The target is the bacterial ferric uptake regulation protein, Fur, an iron-responsive repressor of transcription, and the sequence used here may be only one domain of it. The binder is a 64-residue minibinder made of three helices. Every structure and every binding effect described below was computed, and only experiments could confirm them.

Target sequence: MSNKEQEVLEKYISQHNLKITKQRRAVLEAFLNCEDHVSAEELYKIVSAKEPKIGLATVYRTLSLLTESGLAAELDFGDGQKRYEMNYAHEHHDHMICTECGKIIEFHNEVIEKLQEEVAQKNGFKMTSHKLDLFGICKECQQ

Starting design: QSARARLRLQLAKAIALAESGPEYREEAIRIFREVLRGPRGVSREEFREAMEEASDLVEEVVEQ

A model of the two together, with the target as the first chain:
Amino acid sequence: MSNKEQEVLEKYISQHNLKITKQRRAVLEAFLNCEDHVSAEELYKIVSAKEPKIGLATVYRTLSLLTESGLAAELDFGDGQKRYEMNYAHEHHDHMICTECGKIIEFHNEVIEKLQEEVAQKNGFKMTSHKLDLFGICKECQQ
Amino acid sequence: QSARARLRLQLAKAIALAESGPEYREEAIRIFREVLRGPRGVSREEFREAMEEASDLVEEVVEQ
């Protein structure tokens, strides 16, 4: 790490009288290492293994901050449990949701993506993003 | 200097603000939004690495 970057940060902290705590950073680091979506309770279990004194309220406050800032997307799959994932423009995933057990399967299919783009172009629509959720019954629940 | 160093420092400032309490929440959000609206070309992997580096920088300053 650069000593100049450290000095700039130290000056920023001093000039703004910032009182930094460790707890919210631990939540952020754990969330950044999640590749899939996660509930607040799942994230709490991950963080509390490393920071035992952390409260669930801190996890919720951090996720709320990340969602409002655009770093996280809040997902509602209709099962009453909210989940969160990292929100990157270039790494969007689509979802299949089992309405019986709540299993969520992430997928990406280039043919579907091309068809979506073709529909937009045919209608003179400049598409900037999309969401695709498929609801159904997973193979385990189909027995 | 480099775009990576500026990204890292901006993220470190936002993390420090977010760690400091509710009165700094809006400013932290504003910085994170500015980072996300930056020039395209920052991959998910590059962003994650920059965030980890920024978090380490904050930790080093706090632990002094």

In the starting model, the binder's first helix lies along the target's N-terminal helix. Binder Leu9, Ala12, Lys13 and Leu17 pack there against target Val8, Leu9, Tyr12 and Leu18, while binder Arg8 pairs with target Glu5. Further along the same helix, Ile15 reaches target Leu28, and Ala16 and Glu19 reach target Ile20. The second helix covers target Leu65 to Leu71, with binder Phe32 and Leu36 on the greasy part and Arg25 and Arg33 near Glu68. The third helix brings Leu57 and Val61 back to the target's first helix, and sets Phe47 against target Leu71, Met86 and Tyr88.

Trial 1 combined the mutations E19K and L57Y. After this pair, the binder was predicted to bind far more loosely, so the starting design remained the best design so far. Glu19 had packed on target Ile20 and Arg25 and hydrogen-bonded to the backbone of Arg25; Leu57 had packed on target Met1, Glu5, Gln6 and Leu9. The variant's placement was too uncertain to read new contacts. Lysine would probably put a positive charge beside target Arg25, though the pair was never separated.

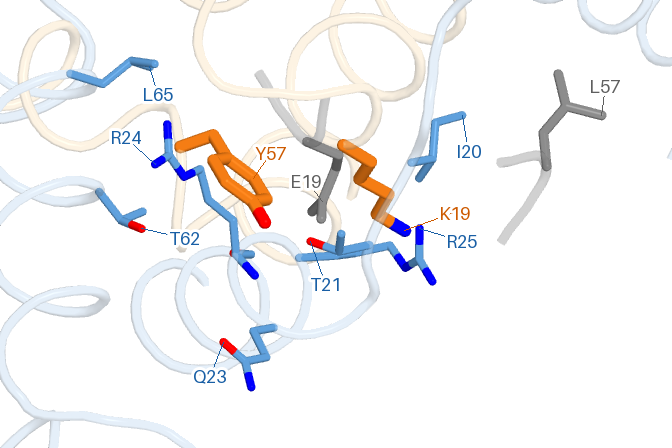
E19K and L57Y, with the variant laid onto the earlier pose, near target Ile20, Arg24, Arg25 and Leu65; the old side chain is gray, the new one orange and the target's residues blue. The close-ups each come from a single predicted structure, whose polar contacts are dashed; the discussion ignores those that don't recur across predictions.

Trial 2 brought in the mutations A16R, L17I and R48N. Together they were expected to weaken affinity for the target severely, and none was kept. Ala16 had packed on target Ile20, Leu17 on target Tyr12 and Leu18, and Arg48 had paired with target Glu35 and hydrogen-bonded to the backbone of Leu32. No trustworthy new contacts could be read. A plausible cause is the large, charged arginine replacing a small alanine beside an isoleucine, but the loss of Arg48 may have mattered as well.

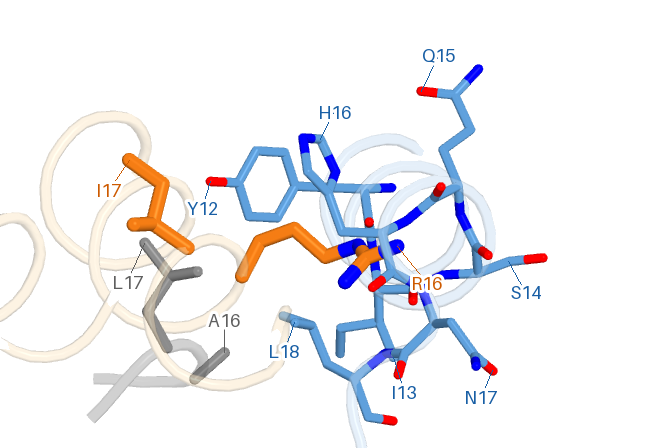
A16R and L17I, with the variant laid onto the earlier pose, near target Tyr12, Ile13, His16 and Leu18.

Trial 3 paired the mutations F47Y and L57F. Predicted binding deteriorated versus the best design so far, which stayed as it was. Phe47 had packed on target Leu71, Met86 and Tyr88, and Leu57 on the target's first helix at Met1, Glu5, Gln6 and Leu9. The new interface was not predicted clearly enough to describe. Phenylalanine is bulkier than leucine and may have fitted poorly at 57, but either mutation could be responsible.

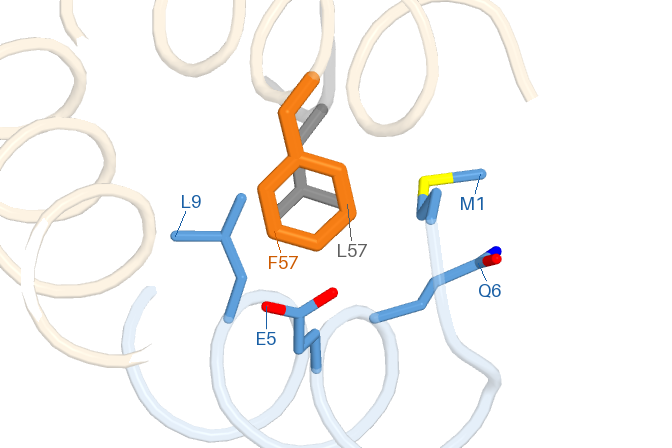
L57F near target Met1, Glu5, Gln6 and Leu9.

Trial 4 carried the mutations A5H and R33D. Seemingly, the variant's affinity for the target was much lower than that of the best design so far, and the mutations were dropped. Ala5 had made only slight contact with target Glu5. Arg33 had done more, hydrogen-bonding to the backbone of target Glu68 and packing on Ser69. The variant gave no reliable view of its contacts, but an aspartate at 33 would likely set a negative charge near that of target Glu68.

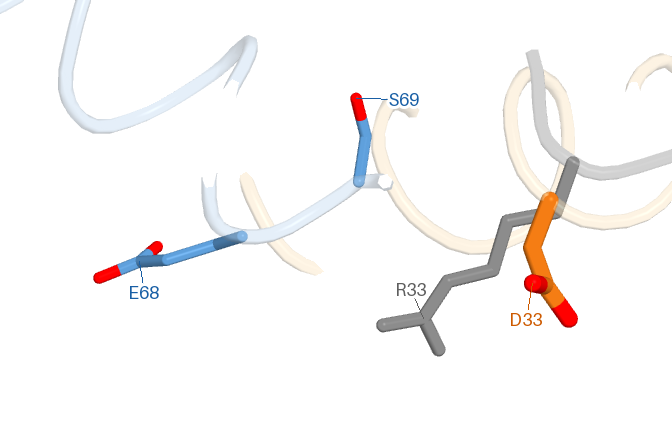
R33D near target Glu68 and Ser69.

Trial 5 joined the mutations L17D, I29V and E53M. After them, the binder was predicted to bind far more loosely, and the starting design still led. Leu17 had packed on target Tyr12 and Leu18, Ile29 on target Glu68, and Glu53 had only grazed target Met1. The model left the new contacts unresolved. The likeliest reason is L17D, which trades a greasy side chain for a charged one next to target Leu18, though the three were tried only as a group.

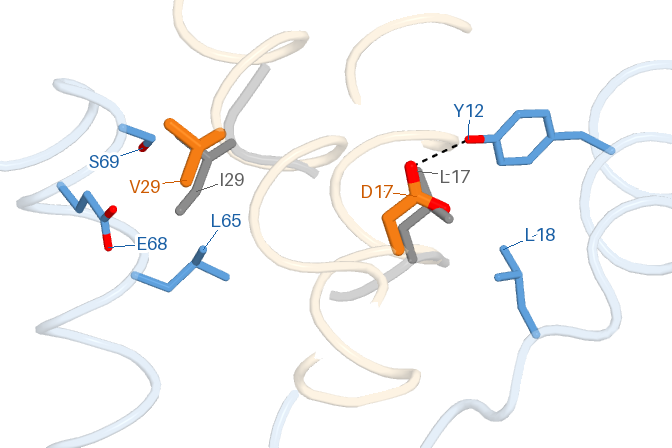
I29V and L17D near target Tyr12, Leu18, Leu65 and Glu68.

Trial 6 contained the mutations R8M and F47Y. The pair was expected to weaken affinity for the target, and the best design so far was unchanged. Arg8 had formed a salt bridge with target Glu5, and Phe47 had packed on target Leu71, Met86 and Tyr88. The replacement contacts could not be read with any assurance. Methionine has no charge with which to answer Glu5, which may account for part of the loss; F47Y had now accompanied two weaker variants, with a different partner each time.

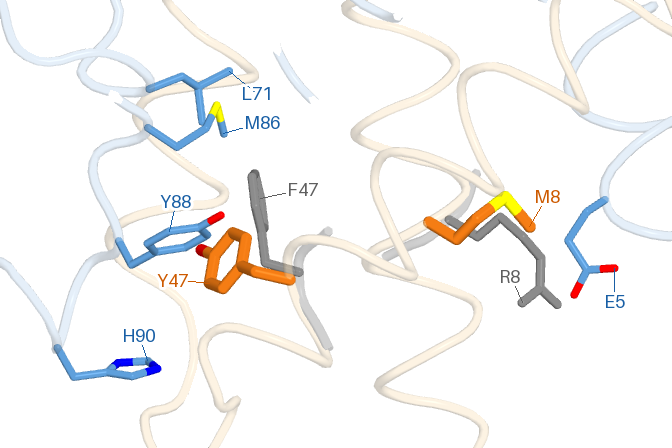
F47Y and R8M near target Glu5, Leu71, Met86 and Tyr88.

Trial 7 tested the mutations E26G and I29L. Binding was predicted to deteriorate versus the best design so far, so neither mutation was carried forward. Glu26 had no lasting contact with the target, and Ile29 had packed on target Glu68. The variant's position on the target was again uncertain. Leucine and isoleucine are alike in size and greasiness, so the contacts do not explain the result.

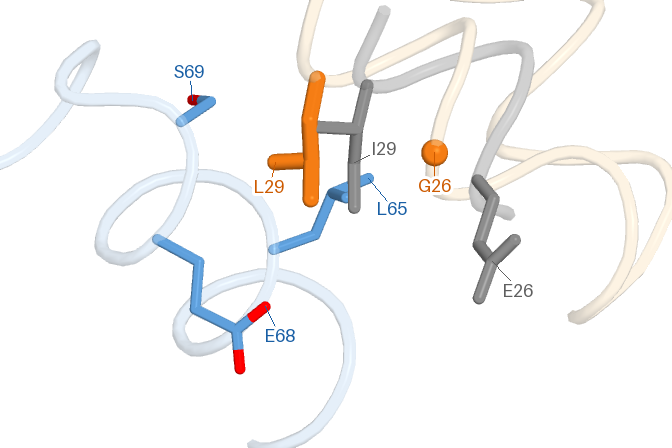
I29L and E26G near target Leu65, Glu68 and Ser69.

Trial 8 introduced the mutations I29R, E52R and E63D. Seemingly, the variant's affinity for the target was much higher than that of the starting design, and all three mutations were carried forward. In place of Ile29's packing on target Glu68, Arg29 hydrogen-bonded to that residue's backbone. Glu52 had barely met target Asn33, whereas Arg52 hydrogen-bonded to the backbone of Leu32. Position 63 had no steady contact before or after. The gain may come from polar side chains finding polar partners, but the trial does not say which mutation mattered most.

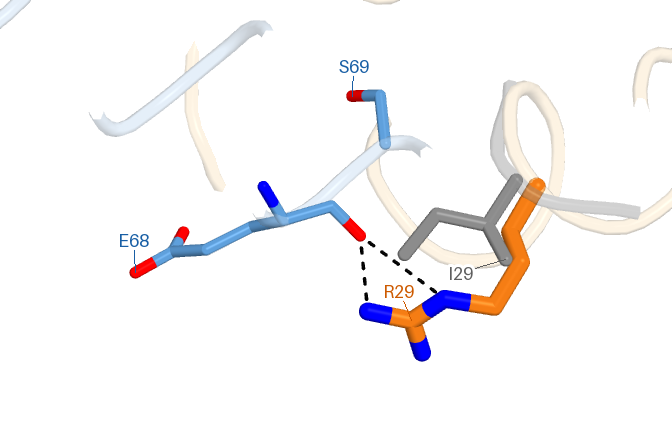
I29R near target Glu68 and Ser69, with the old binder laid onto the new pose.

Trial 9 added the mutations L9W and R29A to that design. After this change, the binder was predicted to bind about as before, and the design from trial 8 was retained. Trp9 kept Leu9's packing on target Val8 and Leu9 and extended it to Tyr12. Ala29 gave up the hydrogen bond to the backbone of Glu68 and packed on target Ser69 instead. The larger aromatic surface may have offset the lost bond, or neither change may count for much.

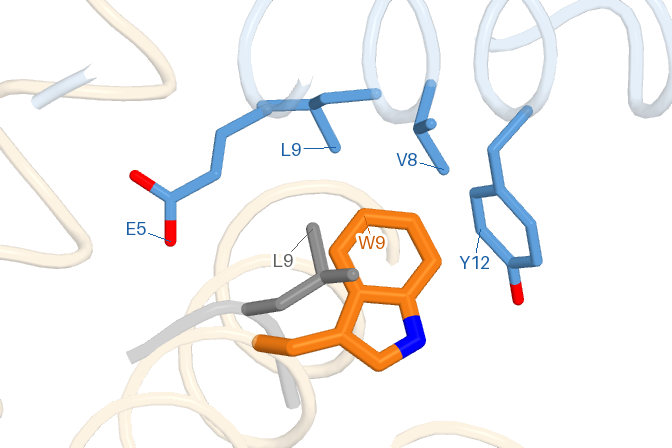
L9W near target Glu5, Val8, Leu9 and Tyr12.

Trial 10 put together the mutations I15V and L17F. They were expected to weaken affinity for the target greatly, and the best design so far stood. By this stage Ile15 packed on target Leu71, while Leu17 still packed on target Tyr12 and Leu18. The variant's contacts could not be made out. Both replacements are nonpolar, so polarity is not the issue; a change of size on a closely packed face is a possible cause.

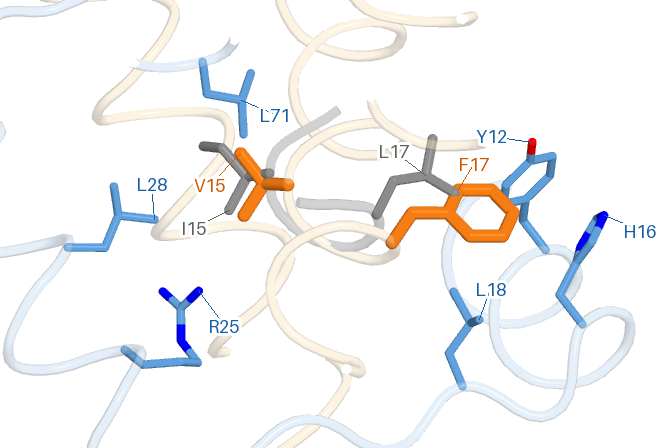
L17F and I15V near target Tyr12, Leu18, Leu28 and Leu71.

Trial 11 made the mutations F32Y and E59S. Binding was predicted to improve over the best design so far, and both mutations were carried forward. Tyr32 kept Phe32's packing on target Gly70, Leu71 and Asn87 and added a hydrogen bond to the backbone of Asn87. Ser59 exchanged a salt bridge with target Arg25 for hydrogen bonds to Arg25 and Glu29. Tyrosine's mix of aromatic ring and polar group probably suits this spot, though E59S may share the credit.

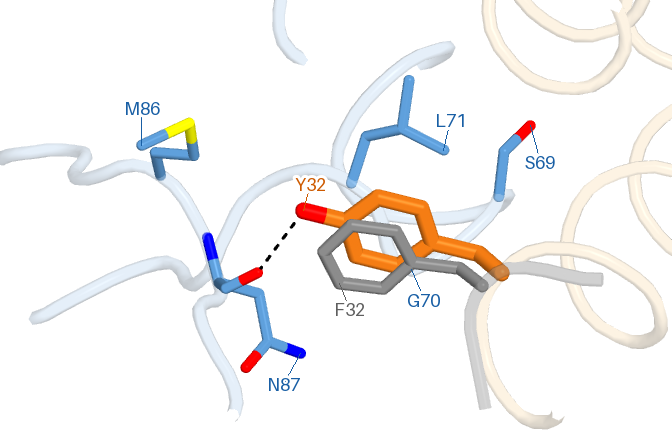
F32Y near target Gly70, Leu71, Met86 and Asn87.

Trial 12 brought the mutations E19L and I31L. Seemingly, the variant's affinity for the target was higher than that of the best design so far, and both mutations were carried forward. Glu19 had paired with target Arg25 and packed on Arg25 and Leu28. Leu19 lost the salt bridge but packed on Ile20, Arg24, Arg25 and Leu28, and the backbone hydrogen bond to Arg24 survived. Position 31 touched target Tyr12 only lightly either way. Wider nonpolar packing at 19 is the likely source of the gain.

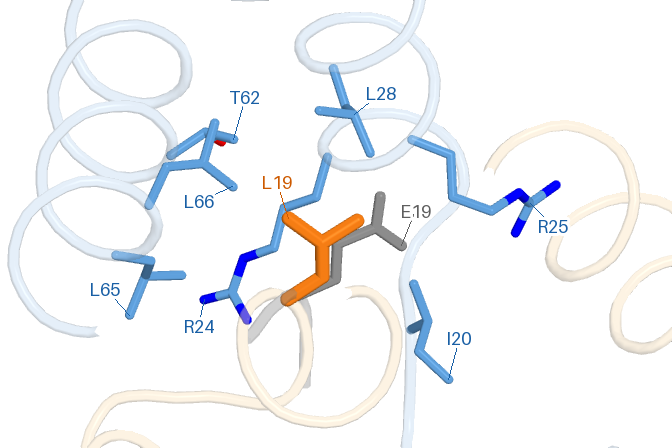
E19L near target Ile20, Arg24, Arg25 and Leu28.

Trial 13 grouped the mutations A16R, R25N and L31Q. After them, the binder was predicted to bind more loosely, and the design from trial 12 was kept. Arg16 packed on target Ile13, Leu18 and Ile20, where Ala16 had met only Ile20. Asn25 still packed on target Glu68 and gained a hydrogen bond to it, and position 31 hardly changed. More contacts did not mean better binding here, perhaps because Arg16 sets a charge among greasy residues.

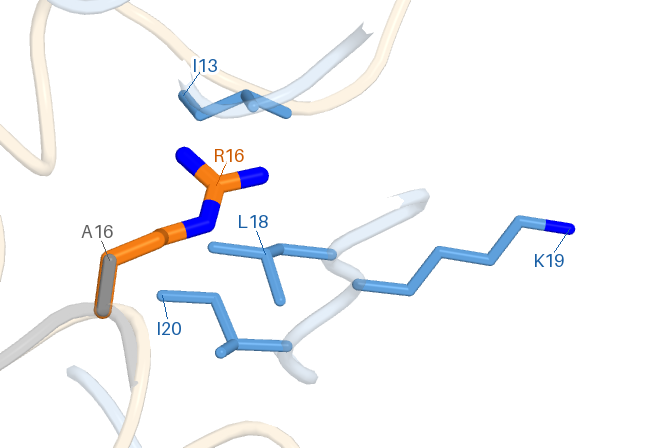
A16R near target Ile13, Leu18, Lys19 and Ile20.

Trial 14 consisted of the mutations G38I and E45R. The pair was expected to leave affinity for the target about as it was, and the best design so far did not change. Gly38 had only brushed target His90, and Ile38 made no steady contact. Position 45 had none before or after. Both appear to lie outside the working interface.

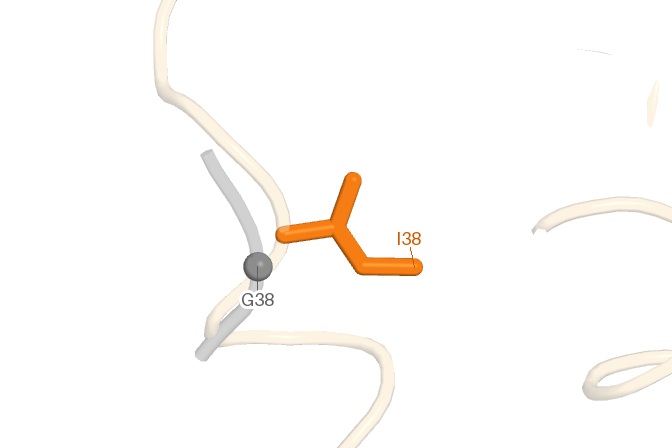
G38I, with no target residue close enough to be drawn.

Trial 15 held the mutations V35T and E49R. Predicted binding stayed about level with the best design so far, and neither mutation was adopted. Neither position touched the target steadily, whichever residue it carried. Elsewhere, binder Arg52 lost its hydrogen bond to the backbone of target Leu32, with no clear cost.

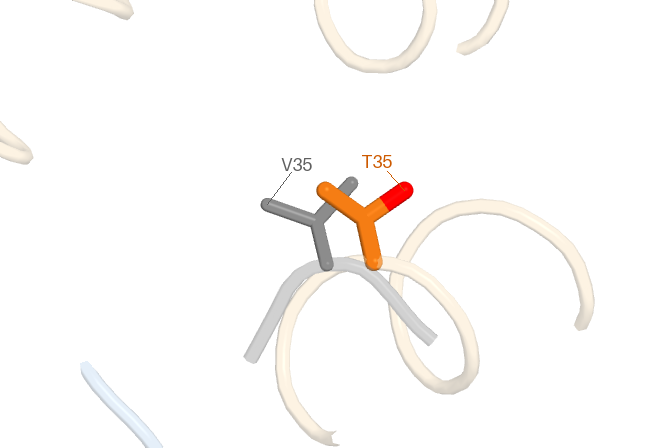
V35T, with no target residue close enough to be drawn.

Trial 16 involved the mutations E26D and D56E. Seemingly, the variant's affinity for the target was about the same as that of the best design so far, which was retained. Position 26 made no steady contact in either form. Asp56 had sat near target Glu29, a pairing of like charges, while Glu56 only skimmed target Met1. Escaping that repulsion brought no visible benefit, so it was probably weak.

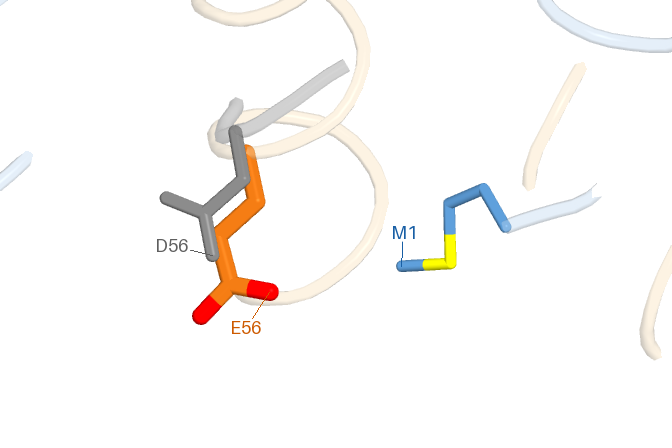
D56E near target Met1.

Trial 17 included the mutations R52S and E60L. After both, the binder was predicted to bind about as before, and the best design so far remained in place. Arg52 had hydrogen-bonded to target Asn33 and to the backbone of Leu32; Ser52 merely brushed Leu32. Glu60's hydrogen bond to target Gln6 gave way to packing by Leu60 on the same residue. Arg52's bonds may add little, unless Leu60 made up for them.

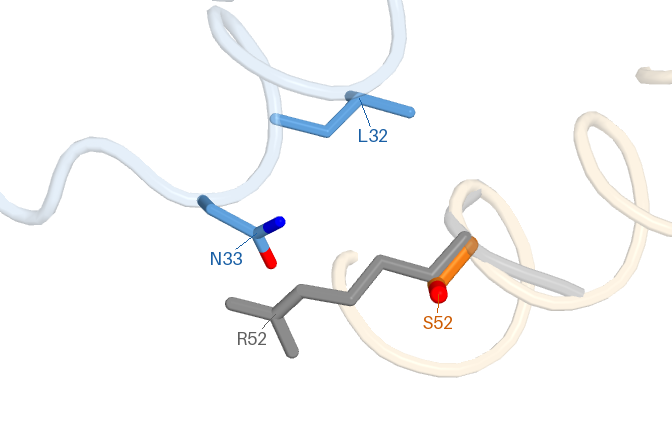
R52S near target Leu32 and Asn33.

Trial 18 united the mutations L9R, S20M and R40S. Together they were expected to weaken affinity for the target, and none was carried forward. Arg9 left target Val8 and Leu9 to pair with Glu5, while binder Arg8 lost its own salt bridge with Glu5. Met20 gave up Ser20's hydrogen bond to the backbone of target Lys19 and packed on Tyr12, His16 and Ile20. Position 40 had scarcely touched the target. One likely problem is that Arg9 gave up nonpolar packing for a charge partner already in use.

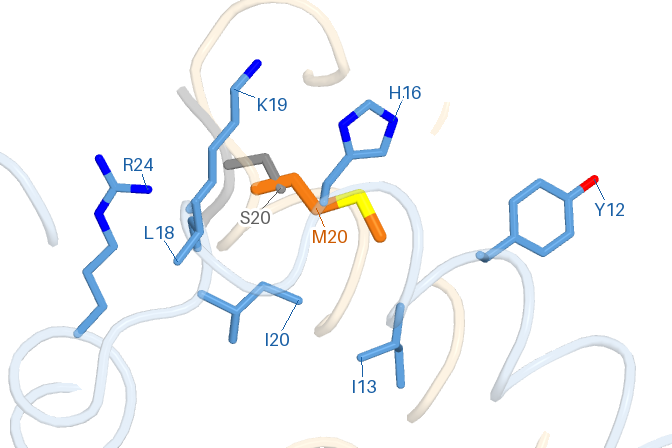
S20M near target Tyr12, His16, Leu18 and Lys19.

Trial 19 assembled the mutations K13R, E27D and R52N. Binding was predicted to deteriorate sharply versus the best design so far, so the design from trial 12 stood. Arg13 packed on target Tyr12 just as Lys13 had, and Glu27 had barely touched that residue. Asn52 exchanged its bonds at Leu32 and Asn33 for one to target Arg25. The whole binder shifted, and Ile15 and Ala16 lost their packing on target Leu28 and Ile20. The contacts do not show which mutation caused the shift.

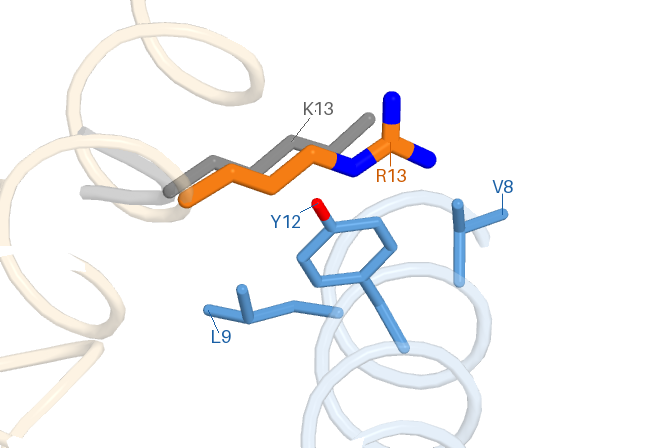
K13R near target Val8, Leu9 and Tyr12.

The best design overall was therefore the one from trial 12, predicted to bind far better than the start. It carries I29R, E52R, E63D, F32Y, E59S, E19L and I31L.

Final design: QSARARLRLQLAKAIALALSGPEYREEARRLYREVLRGPRGVSREEFREAMREASDLVSEVVDQ

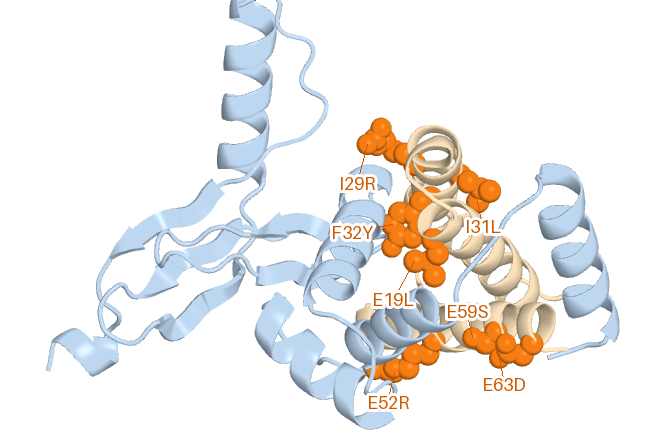
The whole final complex, with the target pale blue, the binder pale orange and the side chains that differ from the start shown as orange spheres.

Taken together, the predictions favor a binder whose first helix lays a compact, nonpolar face on the target's N-terminal helix. Leucine at 17 looks the safest choice: isoleucine, aspartate and phenylalanine all came with large losses, though always alongside other mutations. Leucine at 57 also appears preferable to either aromatic tried. Position 9 seems to want a nonpolar side chain and may accept tryptophan. Position 16 should probably stay small, since arginine accompanied a loss both times. At 19, leucine is favored over glutamate, and lysine is best avoided near target Arg24 and Arg25.

Around target Glu68 to Asn87, the predictions favor tyrosine at 32, for packing plus a hydrogen bond, and phenylalanine rather than tyrosine at 47. Arginine at 29 came with the largest gain, yet alanine later held level beside L9W, so its hydrogen bond may not be essential. An acid at 33, close to Glu68, looks unwise. Arginine at 8 is worth keeping for target Glu5. Position 52 is less settled, as serine was tolerated while asparagine came with a shifted pose. Positions 35, 38, 45 and 49 made little or no contact and look free to vary, at least for the changes tried.